Changing a minibinder against a Chloroflexota peptidase M19

The target is peptidase M19 from Chloroflexota: MHLIVDAHEDLAWNALTFGRDYSRSALATRQAERNSAAPLHNGNSLLGLPEYLLGHVAVVFGTLFVSPLHRKQGEWDALTYADVREAHRRYAGQLDYYDQLVDEHEQFTLIRGRSDLEAVLATWQGDDLAKRRVGLVPLMEGADGIREPKEAEWWMERGVRIVGLAWAATRYAGGTGEPGPLTSEGRRLLEVIADLGLILDLSHASDESFLEALERFEGTVLASHANPRARMQGTNYPERFLTDEMILRLAERGGVIGIVPFNRFLKAGWESSDGKQAVTLEAVAAMIDHVCQVTGSAAHVGIGSDFDGGFGVESAPAEIDTVADLQLIGPALRARGYSEKDVAGVLGQNWIELLRRGLPA

The starting minibinder is: NKRIIIYLGEMVLIREKQIQILEFYILKVKKDGDNEENKTFIKNLEEDFESLKPKFEKVKKKLKKAIEEDEDEDEDEDEDE

The predicted pose of the binder on its target:
Amino acid sequence: MHLIVDAHEDLAWNALTFGRDYSRSALATRQAERNSAAPLHNGNSLLGLPEYLLGHVAVVFGTLFVSPLHRKQGEWDALTYADVREAHRRYAGQLDYYDQLVDEHEQFTLIRGRSDLEAVLATWQGDDLAKRRVGLVPLMEGADGIREPKEAEWWMERGVRIVGLAWAATRYAGGTGEPGPLTSEGRRLLEVIADLGLILDLSHASDESFLEALERFEGTVLASHANPRARMQGTNYPERFLTDEMILRLAERGGVIGIVPFNRFLKAGWESSDGKQAVTLEAVAAMIDHVCQVTGSAAHVGIGSDFDGGFGVESAPAEIDTVADLQLIGPALRARGYSEKDVAGVLGQNWIELLRRGLPA
Amino acid sequence: NKRIIIYLGEMVLIREKQIQILEFYILKVKKDGDNEENKTFIKNLEEDFESLKPKFEKVKKKLKKAIEEDEDEDEDEDEDE
């Protein structure tokens, strides 16, 4: 089995919102939540340490995510911000969670640099379960927690390595459902991010912001979790998905695009009433294949699951019960004629190579 | 059909390897010590094993059916010629 790198998982938001304990198995979390509201709001959990180990999920981009107040979904969605001071505090709390997780559980470790990455990968070379470590790369989803561009250094020193300008629109960029250009502060933030050697995540950025950021930013770029728009015709949110031009231009920069195994992002018009059996991992392989055909290479696509990010197991493809089942993307690609080398790339090696370039020493 | 057989065949191989890994780790953790942390982790691994067993049997059954259907289609095509 190849190593998996998953470019987007919402561990901190779920732990702080629902009290989820990711040292448990996903199955234990489902049992503990049987009579709670958490599955009603976020679906049944896909994530747990045993399933990371079983699935060879060696590296996860662990998100810092906080919703702006105008996107609050109900009283249960308590982690929101109304201004930049509150955004900073809420996002810092997300990062504090990762510090606590690695302090309490030695099988989780933070990746802050290239040497940390290689140390994590080395623990997967043997068959000793106790030595294996899941590496966490902190990814800020939405940049409103950065109160001014220079403050990005404080976030880097705290362990942030990947910065996404938007989720919804921010002070810096247009976002999902809220299109717009980069702001003057957004352009300045890109300069600071580049100077600091931070990696830029263009997922959730609206078309105008995405394309201008690619033009201006000279550092390492990626799209942690965004599916091709060409396969999502008729969607209500077309700018959540990447055009073929955006895919090409990101790939020309050496970027990697994370494909999301979320049924709503695999089949336009899919609703939870259709059931998970209506979508298979063939649909995931088709999204991956589209990126490979557009770019002429299998080197620019990977996995960005978005697990447990506002949906659960009920909205994942038929074959997916836990994060360990991300391994089954391999068979789906093999069935399309992809080589084992290309499968290894898509499952993890493409992200590993990007991190080797983009992380500090 | 050939594409489906490749898919299911590769999935059988992944499931078989996952079962072997779980069996190995359960035995190894039991040997390393009988403390409460290991007991909890063994319980989690055993839950994954019990969940995985029927999935493995299901994919093996699907593969067998897909091979039989492909063989039946080839026989029907030969008879028409």

Every structure and every effect on binding described here comes from computation, not experiment.

The first mutant, T40I/K43S, is predicted to bind more tightly than the start. Both positions lie on the binder's second helix, and neither originally holds a steady contact. I40 now grazes the target's R24, while S43 stays unengaged. Nearby, the binder's N44 gains hydrogen bonds to the target's S25, including its backbone. Better seating of this helix may explain the gain, though neither change can be credited alone. This mutant becomes the current lead.

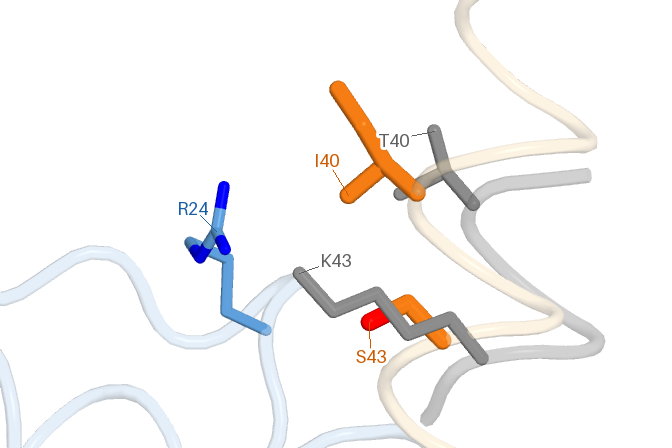
T40I/K43S near the target's R24, with old side chains in gray, new ones in orange and target residues in blue. In every panel, a dashed line is a polar contact in that particular model; a bond that most other predictions lack is treated as absent in the text.

L22F, on the first helix, is predicted to diminish binding sharply. The leucine rests against the target's L54, but with phenylalanine the binder has no reliable placement. The ring is probably too bulky for this spot, and L22 stays.

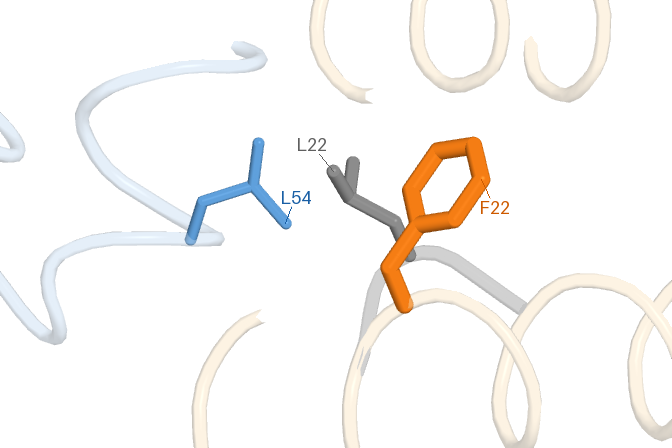
L22F beside the target's L54.

With Q18N/I40D, predicted affinity is much lower. The binder's Q18 lies against the target's M1 and L54 and hydrogen-bonds to the backbone of A324. Asparagine may be too short to do the same, while aspartate replaces the greasy side chain near the target's R24. No trustworthy pose emerges to separate these effects, and both changes are dropped.

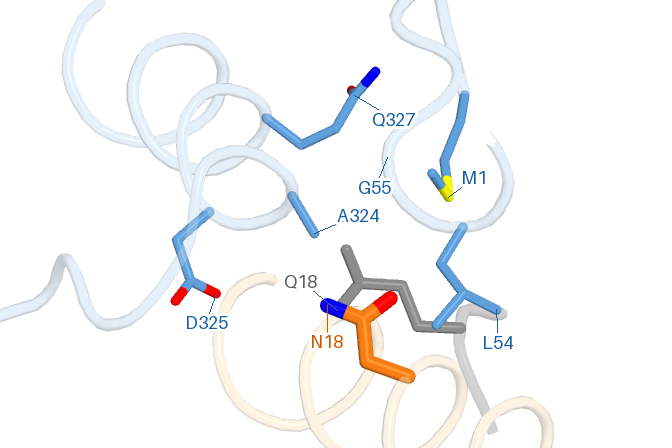
Q18N with the target's M1, L54, A324 and D325.

E10A/R15Q is predicted to bind far more weakly, and its position on the target is uncertain. In the current lead, E10 leans on the target's P331 and R334, close to the like-charged E340, and R15 forms a salt bridge with the target's D325. Alanine removes a possible repulsion but also most of the side chain, and glutamine cannot form a salt bridge. Either loss could be responsible, so neither change is kept.

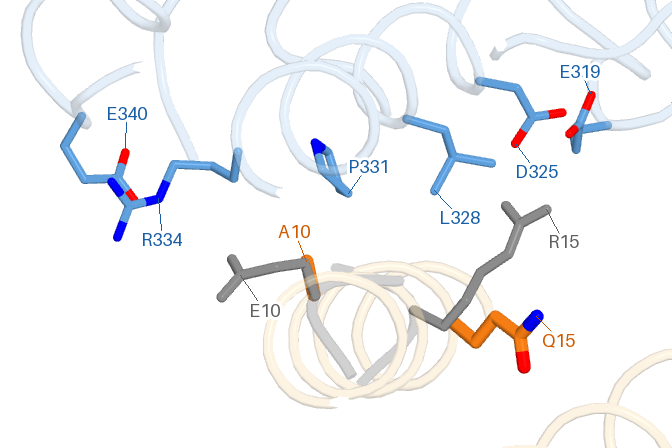
E10A/R15Q with the target's D325, P331, R334 and E340.

I21E is predicted to boost binding. Isoleucine at this first-helix position simply touches the target's H56, whereas glutamate hydrogen-bonds to it, suggesting that the histidine is better served by a polar partner. The binder also adjusts elsewhere: I14, Y25 and L45 pick up the target's Q327, A130 and P50, respectively, while F41 lets go of L53. E21 joins the current lead.

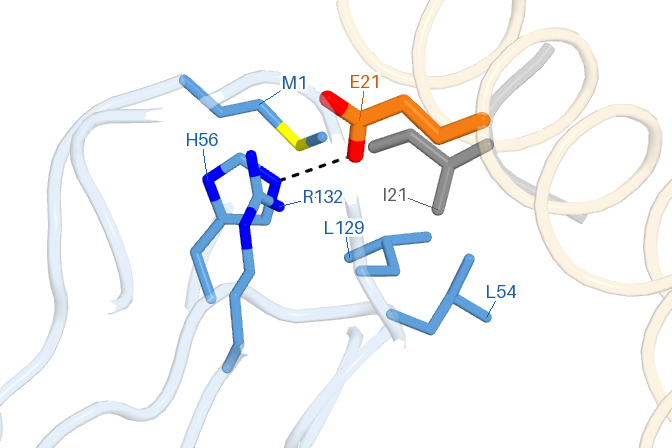
I21E with the target's H56, L129 and R132.

Y25F leaves predicted affinity essentially unchanged. Removing the hydroxyl costs a hydrogen bond to the target's Q107, but the ring still nestles against L53, L129 and A130. The ring therefore seems to be the useful part. The current lead keeps its tyrosine.

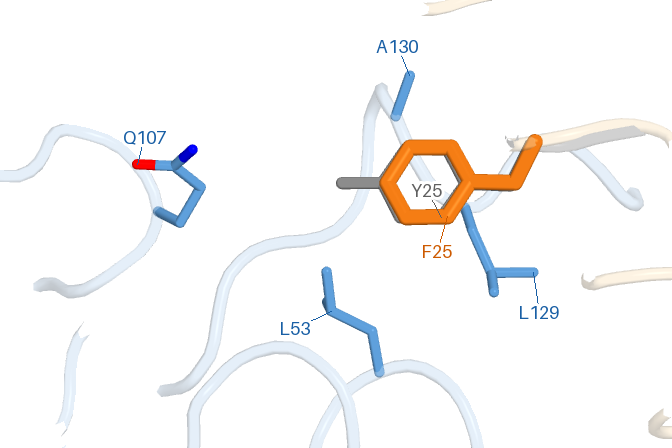
Y25F among the target's L53, Q107, L129 and A130.

For I14L/E21P, predicted affinity falls steeply, and no dependable pose is found. The binder's I14 fits among the target's M1, Q327, L328 and P331, where leucine's different branching might sit poorly. Proline at 21 gives up the group that bonds to the target's H56 and, lacking a backbone NH, tends to disrupt helices. It is the likelier cause, but the pair cannot show that. Both are discarded.

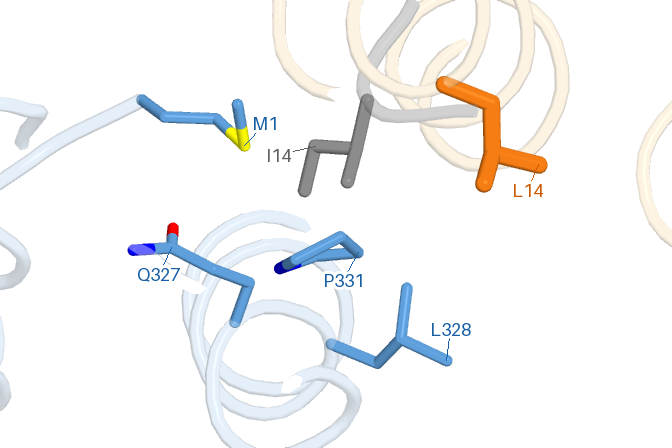
I14L, laid onto the earlier design's pose, with the target's M1, Q327, L328 and P331.

The N44L mutant is predicted to bind more weakly. Asparagine's hydrogen bonds to the target's S25 give way to glancing contacts with S23, R24, S25 and P50. The binder's E47 picks up a bond to S25, but F41 loses touch with the target's P50. This polar loop appears to offer leucine too little in exchange, and N44 stays.

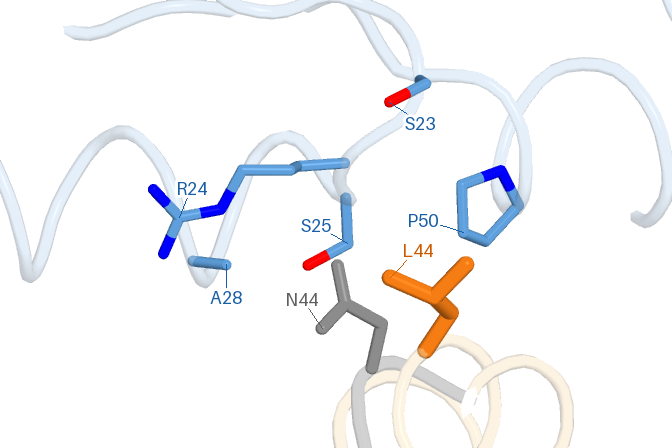
N44L with the target's S23, R24, S25 and P50.

Q18R/F24K is predicted to diminish binding. Arginine trades contact with the target's M1 for a hydrogen bond to the A324 backbone and a salt bridge with D325. However, the binder's R15 loses its own bridge to D325, and N44 loses its bonds to the target's S25. K24, like the phenylalanine before it, only skims the target's D127. The new arginine may be displacing an existing partner more than adding one. The pair is set aside.

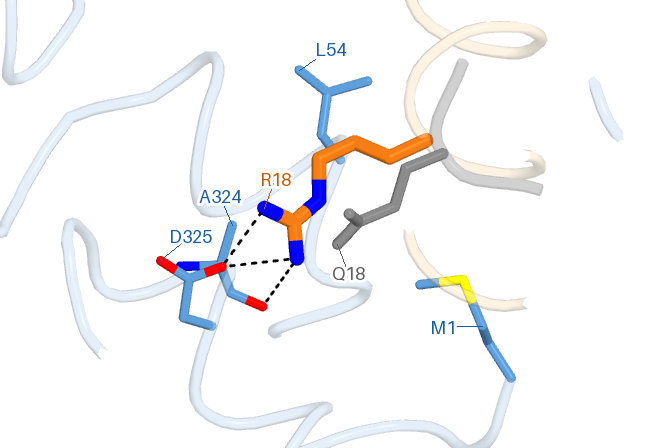
Q18R with the target's M1, L54, A324 and D325.

F24K/D48F is predicted to bind about as tightly as the current lead. This time K24 forms a salt bridge with the target's D127. On the second helix, phenylalanine removes an acid from beside the target's E51 and spreads across L27, P50, E51 and L54. Both look helpful, but the binder's N44 again loses its bonds to the target's S25, which may offset them. Neither is carried forward.

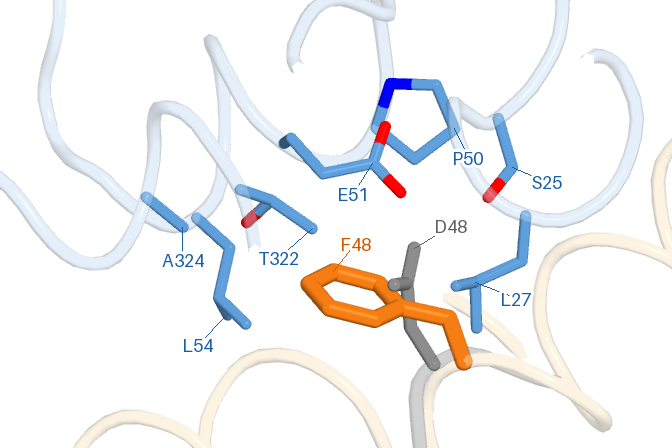
D48F with the target's L27, P50, E51 and L54.

L22V makes little difference to predicted affinity. Valine still meets the target's L54, with small gains and losses among neighboring contacts. Taken with L22F, this suggests that the position tolerates a smaller hydrophobic side chain much better than a larger one. Leucine remains.

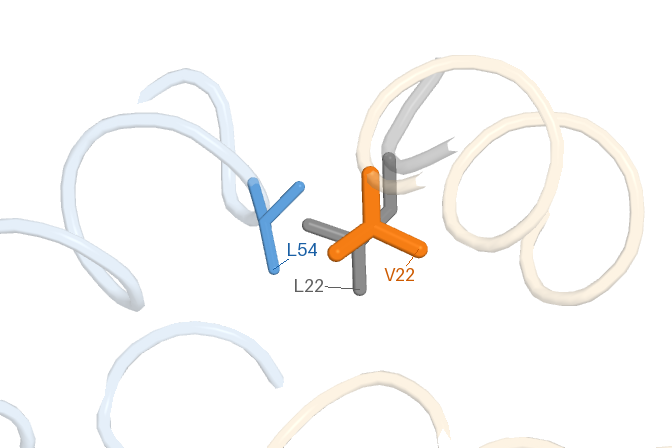
L22V beside the target's L54.

With E37K/N44D, predicted affinity is higher. Aspartate keeps a hydrogen bond to the backbone of the target's S25 and adds a salt bridge with R24. The binder's E37 had no lasting contact, and K37 only brushes the target's E104. The salt bridge is the more obvious explanation, although lysine's charge may also help near that glutamate. Both changes enter the current lead.

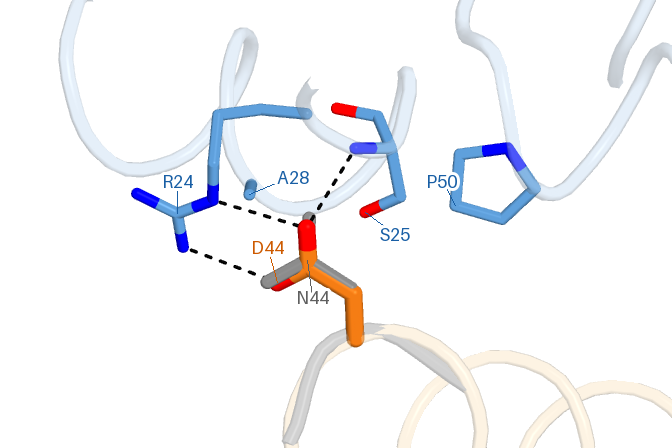
N44D with the target's R24, S25, A28 and P50.

I6L/E10Q is predicted to leave binding much as it was. Isoleucine lies against the target's R334 and A335, while leucine just reaches R334. Glutamine preserves contact with the target's P331 and R334 without a negative charge beside E340, but the binder's Y7 loses its hydrogen bond to the target's E319. Gains and losses may cancel, and the current lead stands.

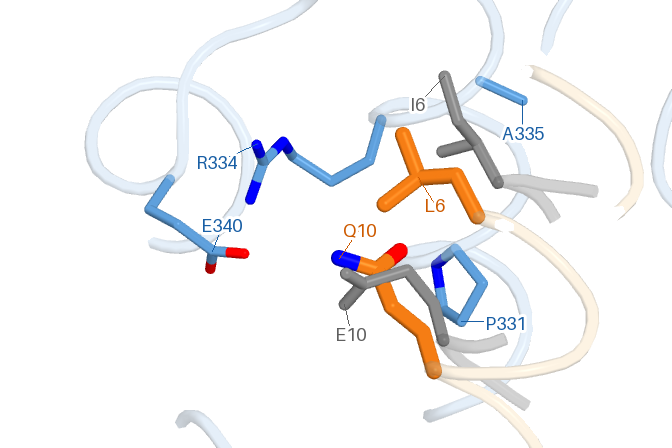
I6L/E10Q with the target's P331, R334, A335 and E340.

R3F/R15P is predicted to bind much more weakly, with no convincing pose. Phenylalanine cannot reproduce the hydrogen bond from the binder's R3 to the backbone of the target's A335. Proline removes the charge that pairs with the target's D325 and may kink the first helix midway. The effects cannot be separated, and both arginines stay.

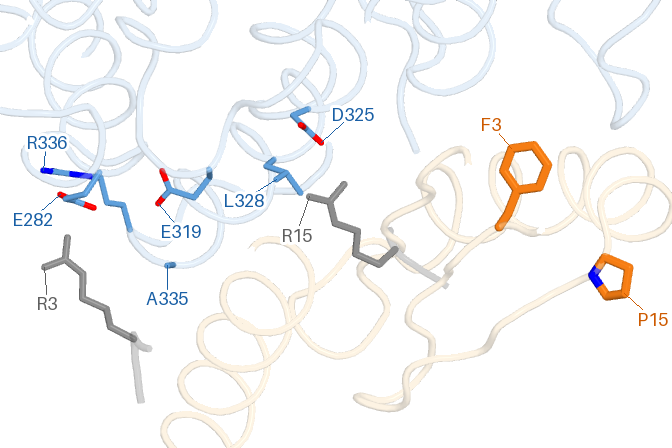
R3F/R15P, laid onto the earlier design's pose, with the target's D325, A335 and R336.

For R3K/F24Y, predicted affinity holds roughly steady. Lysine loses the hydrogen bond to the target's A335 and keeps only a faint contact, while position 24 goes from skimming the target's D127 to resting on L129. Either these effects balance or neither matters much. The changes are not adopted.

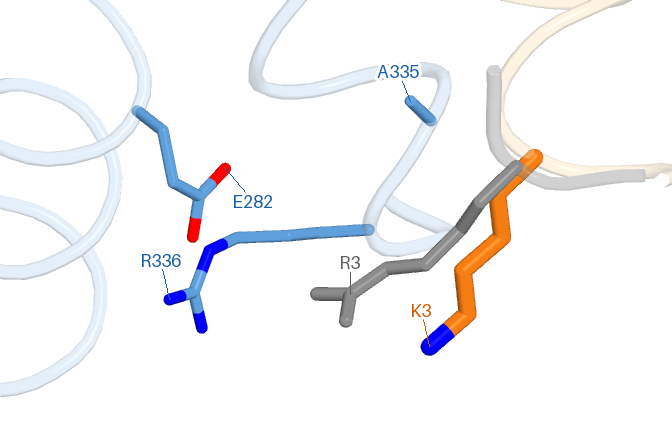
R3K with the target's E282, A335 and R336.

The best design overall carries I21E/E37K/T40I/K43S/N44D and is predicted to bind far more tightly than the start, with a confidently modelled interface: NKRIIIYLGEMVLIREKQIQELEFYILKVKKDGDNEKNKIFISDLEEDFESLKPKFEKVKKKLKKAIEEDEDEDEDEDEDE

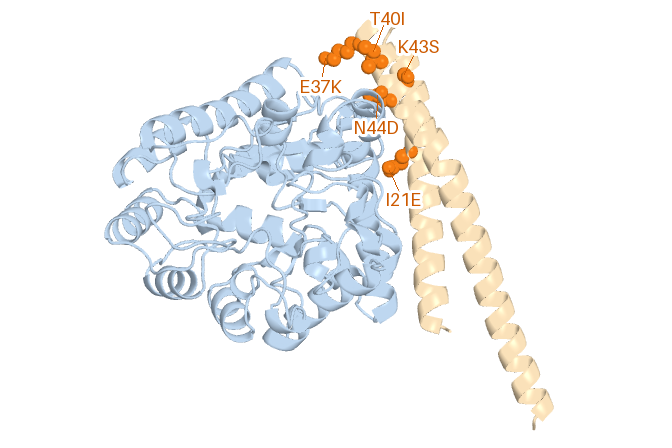
The final complex, with the target in pale blue, the binder in pale orange and the side chains that differ from the start as orange spheres.

The predictions favor a long first helix with hydrophobic side chains along its contact face. The binder's Y7, M11 and I14 cover the target's L328 and P331 between them. Position 22 suits leucine or valine against the target's L54, and position 25 accepts either tyrosine or phenylalanine against L53 and L129.

Around these, the predictions favor well-matched polar partners. Glutamate at binder position 21 bonds to the target's H56 and, in the final model, also pairs with R132. On the second helix, aspartate at 44 engages the target's R24 and S25, with I40 alongside. The binder's R15, paired with the target's D325, and Q18, against M1 and L54, seem worth keeping, although they were only changed in combination with other positions.

The clearest things to avoid are a bulky ring at 22 and leucine at 44, and probably also proline within the first helix or a second arginine competing for the target's D325. Mutants that remove the binder's acids near the target's E51 and E340 bring no net predicted gain, so those apparent charge clashes look like a low priority.